The starting design is a nanobody modelled against glycine cleavage system protein H from Bacilli. All structures and binding outcomes here are computational estimates, and none has been measured.

The target sequence: MRKLANYLWVEQNGDEFTFIMTPELQDDIGTVGYVEFITKEGDQVEENQAILNLEASKTVLELQAPLAGTITAINKATEDAPEQLNSEKADESWVYKMTNVDQDAYDKLPEA

The starting nanobody sequence: EVQLVESGGGLVQAGGSLRLSCVASGITELSRIMAWYRQPPGNERDWVATILSKDPNYADSVKGRFTVSRDNAKNTLYLQMNSLEPEDTATYYCWDVKREIWGQGTLVTVSS

Here is the predicted structure of the unmutated complex.
């Protein structure tokens, strides 16, 4: 099941939530040329807390957490290969994963 | 035809404030990602701020002094500029990221 939050897809697998670039965000910002994560595995983040900075051909954008939780992974490879965030493949265009997400908050998100 | 028109620029002394407006016409709603850029005299355009829906982010040089916001009912993007410095002197442009449309610009001059 895939939900939508702040221009990202959100997928739940057990207690883990994966945040993935949407085609709409990819099209709107253009080619991603620079990625810098502000967060790391283990960080506690609040709703609207900054996760990463990206620079794309059409704009500079800070992606913020649409849900609070604990970061369990970041897609570190995108710092060396930023264009992965433009991929159609979710195993390349995922951004970060987290746990300890409020299930009711997730359940209220619109389906993608 | 979509047009962006900035207003609110002018001459202000250092430490002062100005509020810029960018009114969109020819559309029913602003794009989800909108931005402000500025072009100092004799220089290239620099990124100032981006807003994704109502989640803003800012260039380091303006953080804490500038606030971007939007009023979707009026198809208007705002930039509140406080604690202005002479280095803020520039022509300010709004940018519709998805549509790739610039406004005409509004000149801000900050004198010491």
């Amino acid at each position: 099941m895939r939900k939508l939050a702040n221009y990202l897809w959100v997928e739940q697998n057990g207690d883990e939530f994966t945040f993935i670039m949407t085609p709409e965000l990819q099209d709107d910002i253009g080619t991603v040329g620079y990625v810098e994560f502000i967060t790391k595995e283990g960080d506690q983040v609040e709703e609207n807390q900054a996760i990463l900075n990206l620079e794309a051909s059409k704009t500079v954008l800070e992606l913020q957490a649409p849900l609070a939780g604990t970061i369990t992974a970041i897609n570190k490879a995108t710092e060396d290969a930023p264009e992965q965030l433009n991929s159609e493949k979710a195993d390349e265009s995922w951004v970060y994963k987290m746990t300890n997400v409020d299930q009711d908050a997730y359940d209220k998100l619109p389906e993608a | 035809e979509v047009q962006l028109v900035e207003s609110g620029g002018g001459l202000v002394q250092a430490g002062g404030s100005l509020r810029l407006s960018c009114v969109a016409s020819g559309i029913t709603e602003l794009s989800r990602i909108m931005a402000w850029y500025r072009q100092p005299p004799g220089n290239e355009r620099d990124w100032v701020a981006t807003i994704l829906s109502k989640d803003p982010n800012y260039a380091d040089s303006v953080k804490g002094r500038f606030t971007v916001s939007r009023d979707n009912a009026k198809n208007t993007l705002y930039l509140q500029m406080n604690s202005l410095e002479p280095e803020d002197t520039a022509t300010y442009y709004c940018w519709d990221v998805k549509r790739e449309i610039w406004g005409q610009g509004t000149l801000v001059t900050v004198s010491s």

Residues are numbered sequentially along each chain, without an antibody numbering scheme. The nanobody lies along a target strand running from Thr59 to Gln64. In CDR2, Thr50 hydrogen bonds to the target's Thr59 and the backbone of Val60, Leu52 rests against Tyr7 and Leu61, Asn57 meets Leu61 and Glu62, and the backbone of Pro56 bonds to Gln64. The nanobody's framework Trp47 covers Val60, while Arg32 and Ile33 in CDR1 lean on the target's Tyr7.

CDR3 gathers around the target's loop residue Lys58. The nanobody's Trp95 hydrogen bonds to its backbone, Glu100 forms a salt bridge with its side chain, and Val97 sits against both it and Thr59. Nearby, the nanobody's Lys98 reaches Asp28 in a target helix.

What happens when L52I and D55P are made together in CDR2?

The mutant is predicted to bind more weakly than the starting design. Ile52 keeps the leucine's contacts with the target's Tyr7 and Leu61, and Pro55 settles against Asn48 and Gln64, which Asp55 only grazed. However, the nanobody's Thr50 loses its hydrogen bond to the target's Thr59. A branched isoleucine or a rigid proline could shift the loop, and neither is isolated here.

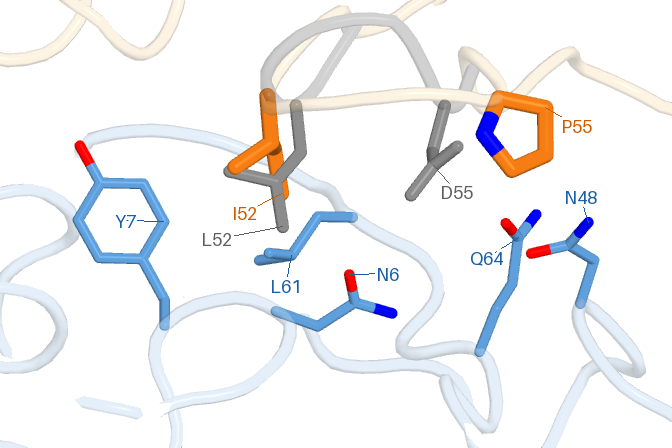
L52I and D55P are shown near the target's Asn6, Tyr7, Asn48, Leu61 and Gln64, with old side chains gray, new ones orange and target residues blue. Each close-up shows one of several predicted models, with close polar atoms joined by dashes; the description keeps to bonds found in a majority of the models.

How does the design respond to R32N in CDR1 with E100K in CDR3?

This pair is predicted to be strongly deleterious, and the mutant cannot be placed reliably on the target. Arg32 lay against the target's Tyr7, and asparagine has less reach. Lys100 puts a positive charge where glutamate paired with the target's Lys58, so repulsion is plausible, though either replacement may contribute.

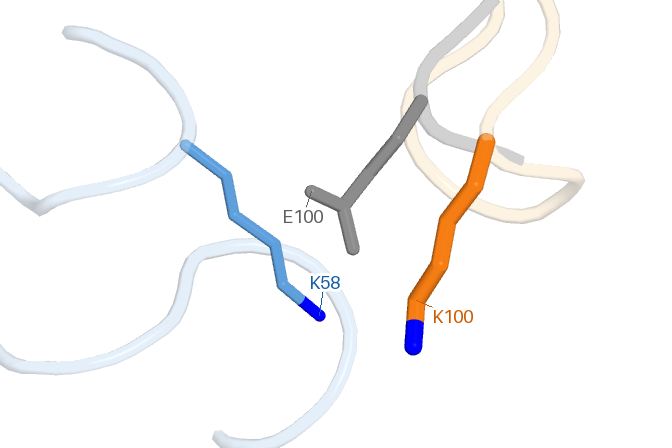
E100K is shown with the target's Lys58.

What do T50Q in CDR2 and V97S in CDR3 do?

Predicted binding is much weaker, with no dependable model of the complex. Glutamine may be too long to reproduce the bonds from Thr50 to the target's Thr59 and Val60. Serine gives up much of the nonpolar surface that Val97 laid against the target's Lys58 and Thr59.

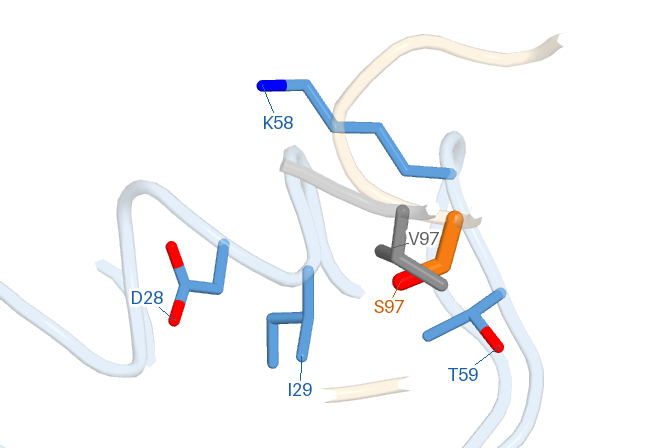
V97S is shown beside the target's Asp28, Ile29, Lys58 and Thr59.

What is the effect of L52Y on its own?

It is predicted to be highly deleterious, leaving the nanobody's position uncertain. Leu52 fits against the target's Tyr7 and Leu61, bridging a loop and the strand. A larger, rigid ring tipped with a hydroxyl probably cannot occupy that space without disturbing the surrounding fit.

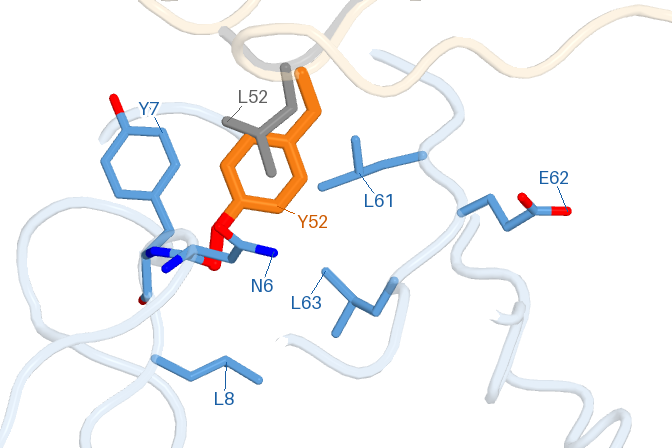
L52Y is shown among the target's Asn6, Tyr7, Leu61 and their neighbors.

How does N57I in CDR2 fare alongside V97F in CDR3?

The mutant is predicted to bind far more weakly, and no trustworthy arrangement emerges. Isoleucine removes the polar group Asn57 held near the target's Leu61 and Glu62, while phenylalanine adds bulk where Val97 met Lys58 and Thr59. Either could interfere with a close approach to the strand.

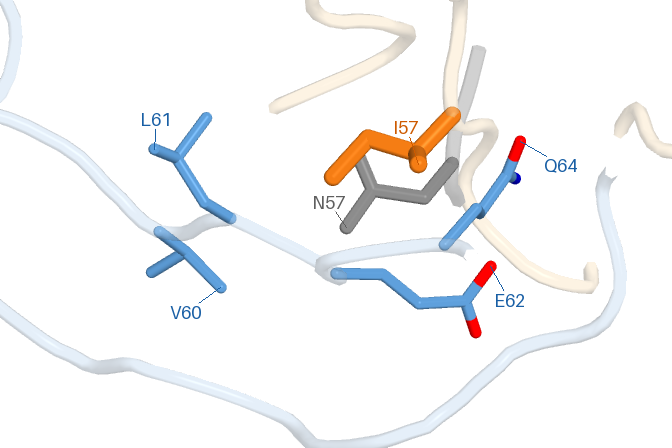
N57I is shown with the target's Val60, Leu61, Glu62 and Gln64.

What follows from combining D55M with E100D?

A large loss of binding is predicted, and the modelled complex is unreliable. Methionine brings a greasy side chain to where Asp55 brushed the target's polar Asn6, Asn48 and Gln64. Aspartate keeps the charge of Glu100 but shortens its reach toward the target's Lys58. This mutant cannot separate the two effects.

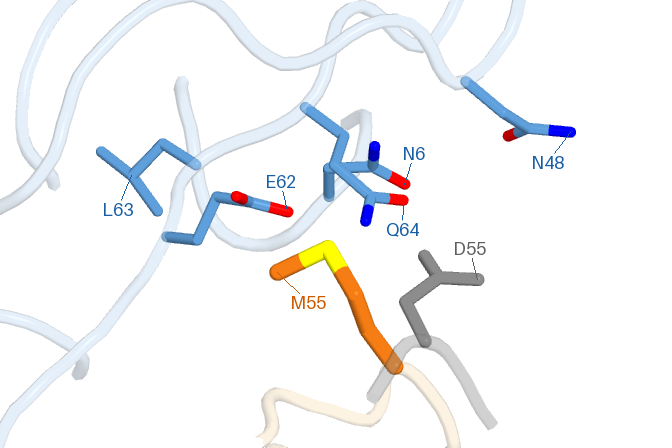
D55M is shown near the target's Asn6, Asn48, Glu62 and Gln64.

What does D55Q do by itself?

This replacement is predicted to be beneficial, and the mutant becomes the best design so far. Where Asp55 made only glancing contact, Gln55 hydrogen bonds to the target's Asn6 and Asn48 and lies against Gln64. Its longer, uncharged side chain can both donate and accept hydrogen bonds, which seems to suit this cluster of amides.

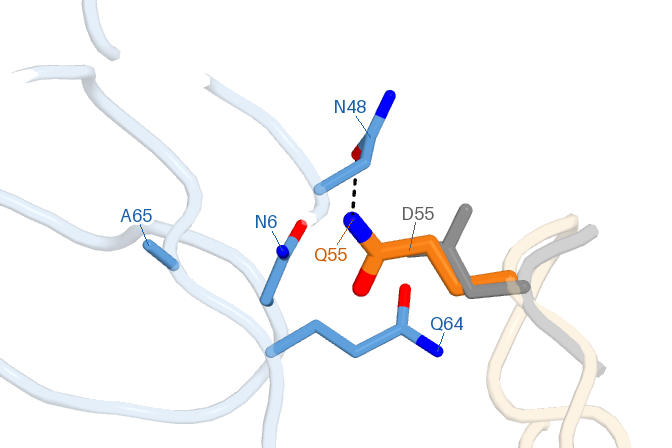
D55Q is shown with the target's Asn6, Asn48, Gln64 and Ala65.

With Gln55 carried forward, what comes of V97E?

The mutant is predicted to bind much more weakly than the best design so far and has no well-defined position on the target. Val97 offered a compact nonpolar surface to the target's Lys58 and Thr59. Although glutamate might seem a good partner for lysine, it probably fits this spot poorly and brings negative charge near the target's Asp28.

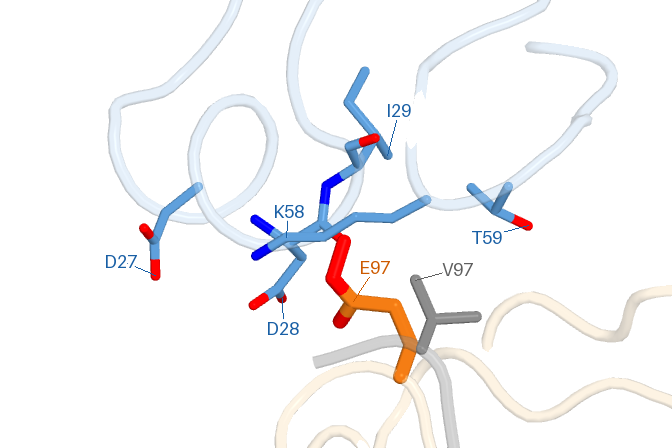
V97E is shown beside the target's Asp27, Asp28, Ile29, Lys58 and Thr59.

What about neighboring tyrosines in CDR3, V97Y and K98Y?

Together they are predicted to be severely deleterious, with no credible bound structure. One ring replaces the small valine against the target's Lys58 and Thr59, and the other removes the positive charge beside Asp28. Crowding is a reasonable guess, but it cannot be assigned to either tyrosine from this mutant.

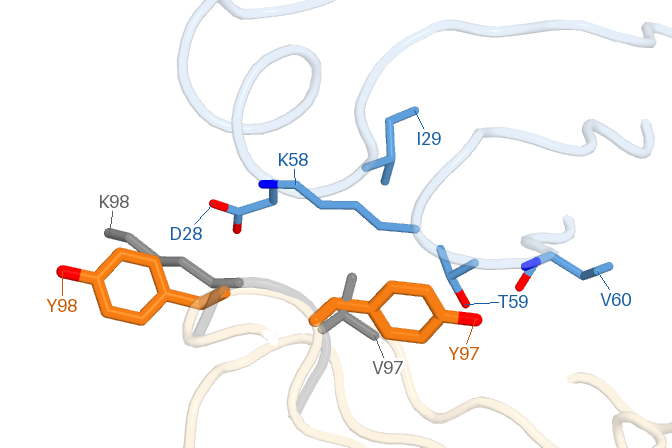
V97Y and K98Y are laid onto the earlier design's pose, near the target's Asp28, Ile29, Lys58, Thr59 and Val60.

What does E100D do as a single replacement?

Predicted binding falls sharply, and the nanobody's placement becomes uncertain. Glu100 both lay against the target's Lys58 and formed a salt bridge with it. Aspartate has the same charge but is one methylene shorter, so reach appears to matter. This replacement could by itself explain the earlier result with D55M.

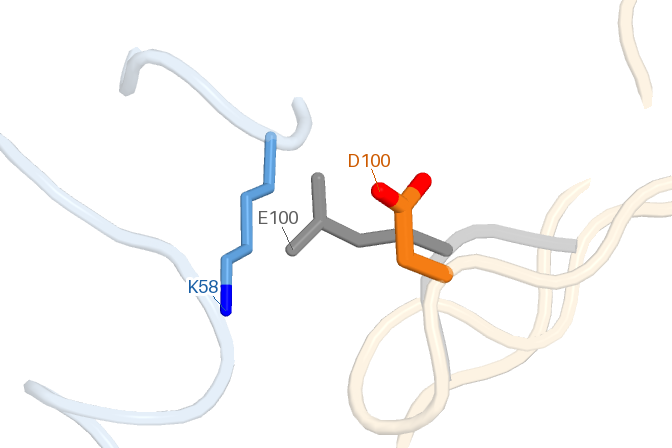
E100D is shown with the target's Lys58.

How do A35L in CDR1 and N57G in CDR2 work out together?

The pair is predicted to be neutral and is not carried forward. Leu35 makes fuller contact with the target's Thr59 than alanine did, but Gly57 only skims Glu62, where asparagine had rested. The nanobody's Lys98 also loses contact with the target's Asp28. The gains and losses may simply cancel.

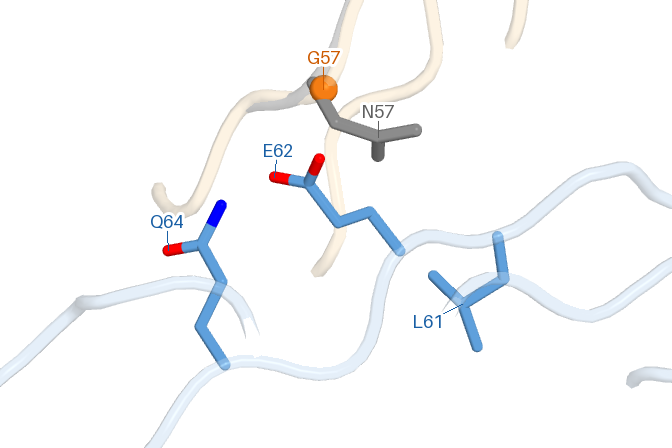
N57G is shown near the target's Leu61, Glu62 and Gln64.

What happens when K98W accompanies E100D?

This mutant is predicted to bind far more weakly, and its contacts cannot be modelled with confidence. Tryptophan replaces the flexible lysine beside the target's Asp28, while aspartate again shortens the partner of Lys58. Since E100D alone gives a similar result, little can be concluded about tryptophan.

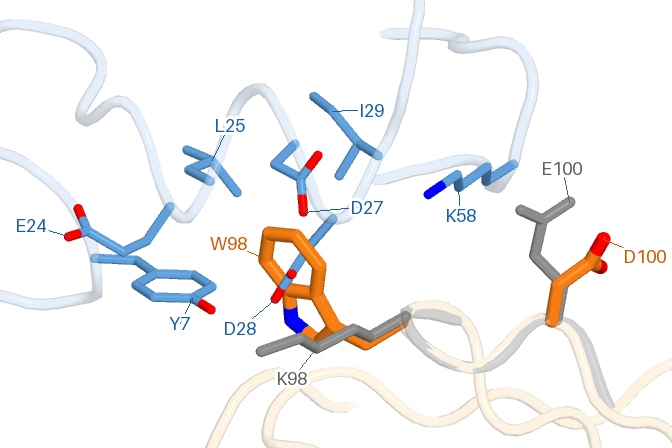
K98W and E100D are laid onto the earlier design's pose, with target residues including Tyr7, Asp28 and Lys58.

What is the result of P56N in CDR2?

The replacement is predicted to be deleterious. The backbone of Pro56 hydrogen bonded to the target's Gln64, which Asn56 hardly reaches. The nanobody's Ile33 also leaves the target's Tyr7, and Gln55 loses its bond to Asn48, although Arg32 gains a salt bridge with Asp28. Proline's rigidity may hold the loop in a shape that supports contacts beyond its own.

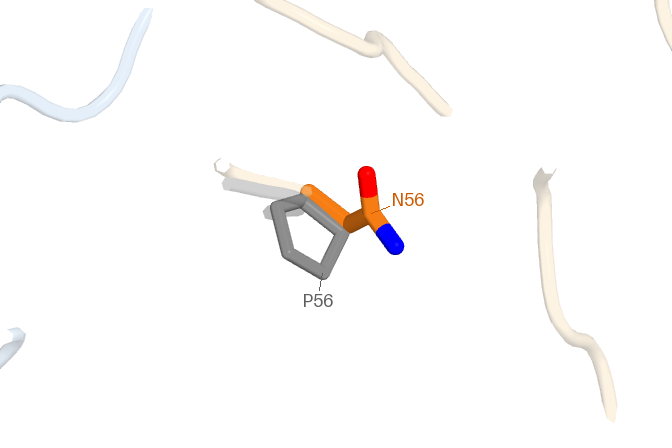
P56N is shown with no target residue close enough to be drawn.

Where do T50V and K98H leave the design?

Predicted binding is about the same, so the best design so far stands. Val50 trades threonine's hydrogen bond to the target's Val60 backbone for nonpolar contact with Leu61. His98 stays against the target's Asp28 and adds a hydrogen bond to it, while the nanobody's Gln55 loses its bond to Asn48. Both replacements seem tolerable, at least in combination.

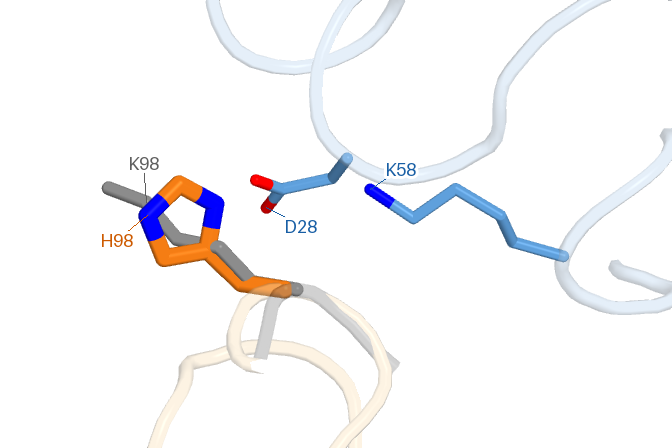
K98H is shown with the target's Asp28 and Lys58.

What comes of pairing R32K with N57S?

The mutant is predicted to bind much more tightly and becomes the best design so far. Lys32 rests on the target's Tyr7 as arginine did. Ser57 contacts Leu61 as well as Glu62 and adds a hydrogen bond to the Glu62 backbone, although the nanobody's Gln55 loses its bond to Asn6. A short hydroxyl side chain may let CDR2 sit closer to the strand, but neither replacement is tested alone, so the gain belongs to the pair.

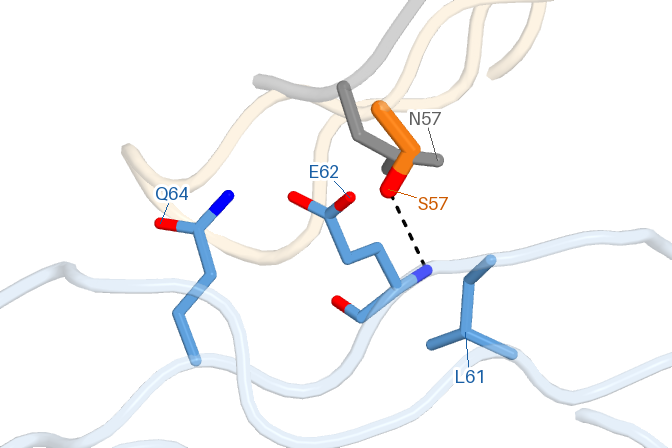
N57S is shown with the target's Leu61, Glu62 and Gln64.

With Lys32, Gln55 and Ser57 in place, what does V97Y do?

It is predicted to be strongly deleterious, and no reliable complex results. In the best design so far, Val97 lies against the target's Lys58 and Thr59 and also makes a backbone hydrogen bond to Lys58. Such a close approach probably leaves little room for a ring. Together with the glutamate result, this suggests a site suited to something compact and nonpolar.

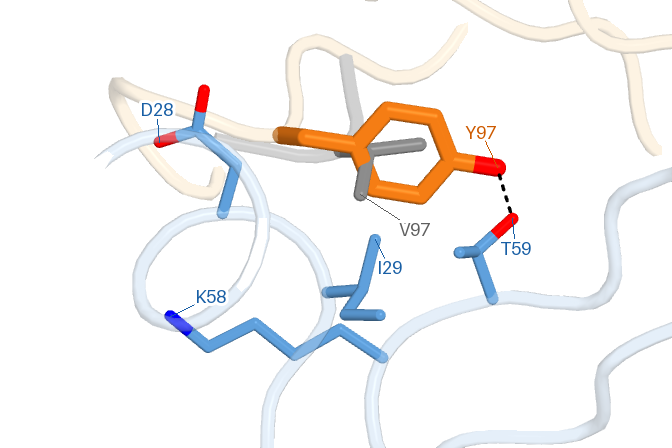
V97Y is shown beside the target's Asp28, Ile29, Lys58 and Thr59.

How does CDR2 respond to Q55I with P56Y?

The prediction is for much weaker binding. Ile55 keeps glutamine's contacts with the target's Asn6 and Gln64, but Tyr56 loses proline's backbone bond to Gln64 and only brushes that residue and Glu62. A new salt bridge from the nanobody's Lys32 to the target's Glu24 does not make up the difference. The loss echoes P56N, though isoleucine may share responsibility.

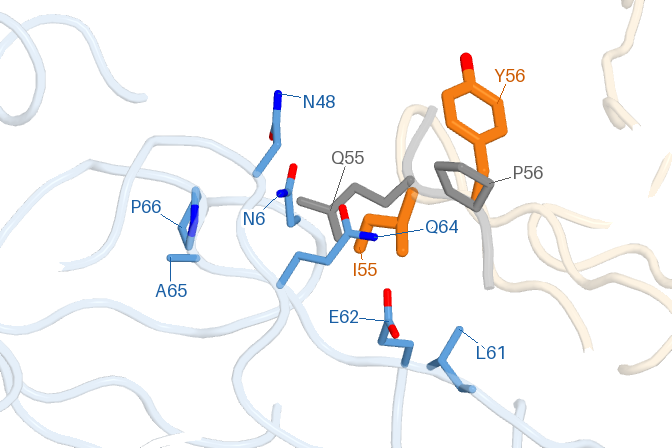
Q55I and P56Y are shown near the target's Asn6, Asn48, Glu62, Gln64 and their neighbors.

What do L52Y and E100D do in combination?

This mutant is predicted to bind far more weakly. Tyr52 keeps the target's Tyr7 and Leu61, gives up Asn6, and reaches Leu25 and Asp28 in the helix, hydrogen bonding to the latter. The nanobody's Ile33 gains contact with Asp28, and its Lys63 forms a salt bridge with the target's Glu62.

In CDR3, however, Asp100 has no lasting contact with the target. Trp95 touches the target's Lys58 but no longer bonds to its backbone, and Val97 leaves Thr59. The new contacts seem to come with a shifted fit that loosens the hold around Lys58.

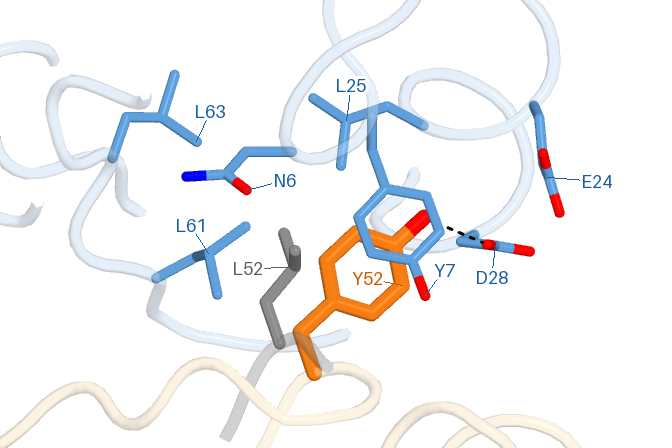
L52Y is shown with target residues including Tyr7, Leu25, Asp28 and Leu61.

What is the effect of reversing a charge in CDR1 with K32E?

The reversal is predicted to be neutral and is not kept. Glu32 rests against the target's Tyr7 just as lysine did. This contact probably depends on the side chain's carbon stem more than on the charge at its tip.

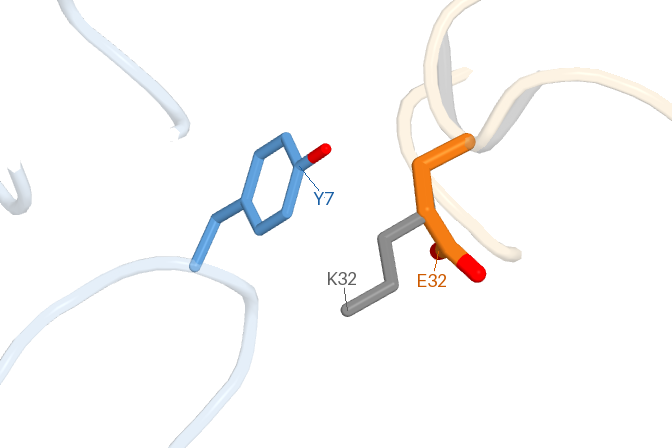
K32E is shown with the target's Tyr7.

The best design overall carries R32K, D55Q and N57S. It is predicted to bind much more tightly than the starting design, and its interface is modelled with confidence.

Its sequence is: EVQLVESGGGLVQAGGSLRLSCVASGITELSKIMAWYRQPPGNERDWVATILSKQPSYADSVKGRFTVSRDNAKNTLYLQMNSLEPEDTATYYCWDVKREIWGQGTLVTVSS

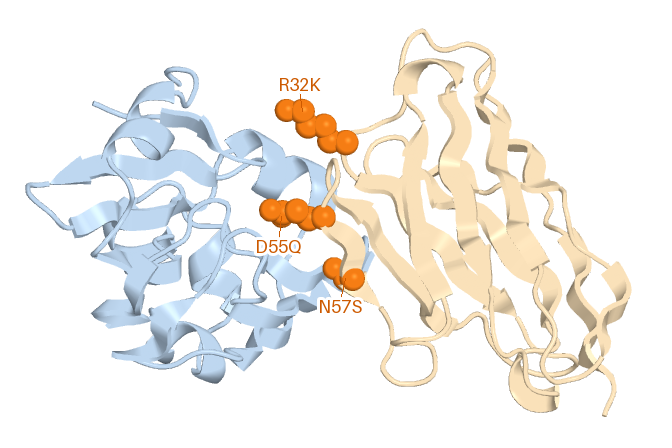
The whole final complex is shown with the target in pale blue, the nanobody in pale orange and the side chains that differ from the start as orange spheres.

The predictions favor a binder that fits closely along the target's strand and holds Lys58 at its end. In CDR3, that means Trp95 bonding to the Lys58 backbone, a compact nonpolar Val97, and Glu100 with enough length for the salt bridge. Glutamate or tyrosine at 97 and aspartate at 100 are each strongly disfavored on their own.

In CDR2, the predictions favor leucine at 52 against the target's Tyr7 and Leu61, glutamine at 55 beside Asn6 and Gln64, and proline at 56 with its backbone bond to Gln64. Serine at 57, introduced together with Lys32, bonds to the target's Glu62 backbone. Tyrosine at 52 and the loss of proline at 56 are best avoided. The nanobody's Trp47 against Val60 and Ile33 against Tyr7 support this arrangement, though neither is varied.

Other positions appear more forgiving. Position 32 accepts a long side chain of either charge against the target's Tyr7, and valine at 50 with histidine at 98 is predicted to serve about as well as threonine with lysine. Overall, the predictions favor modest side chains that preserve the backbone hydrogen bonds along the strand, with no aromatic rings introduced at the close-fitting positions 52 and 97.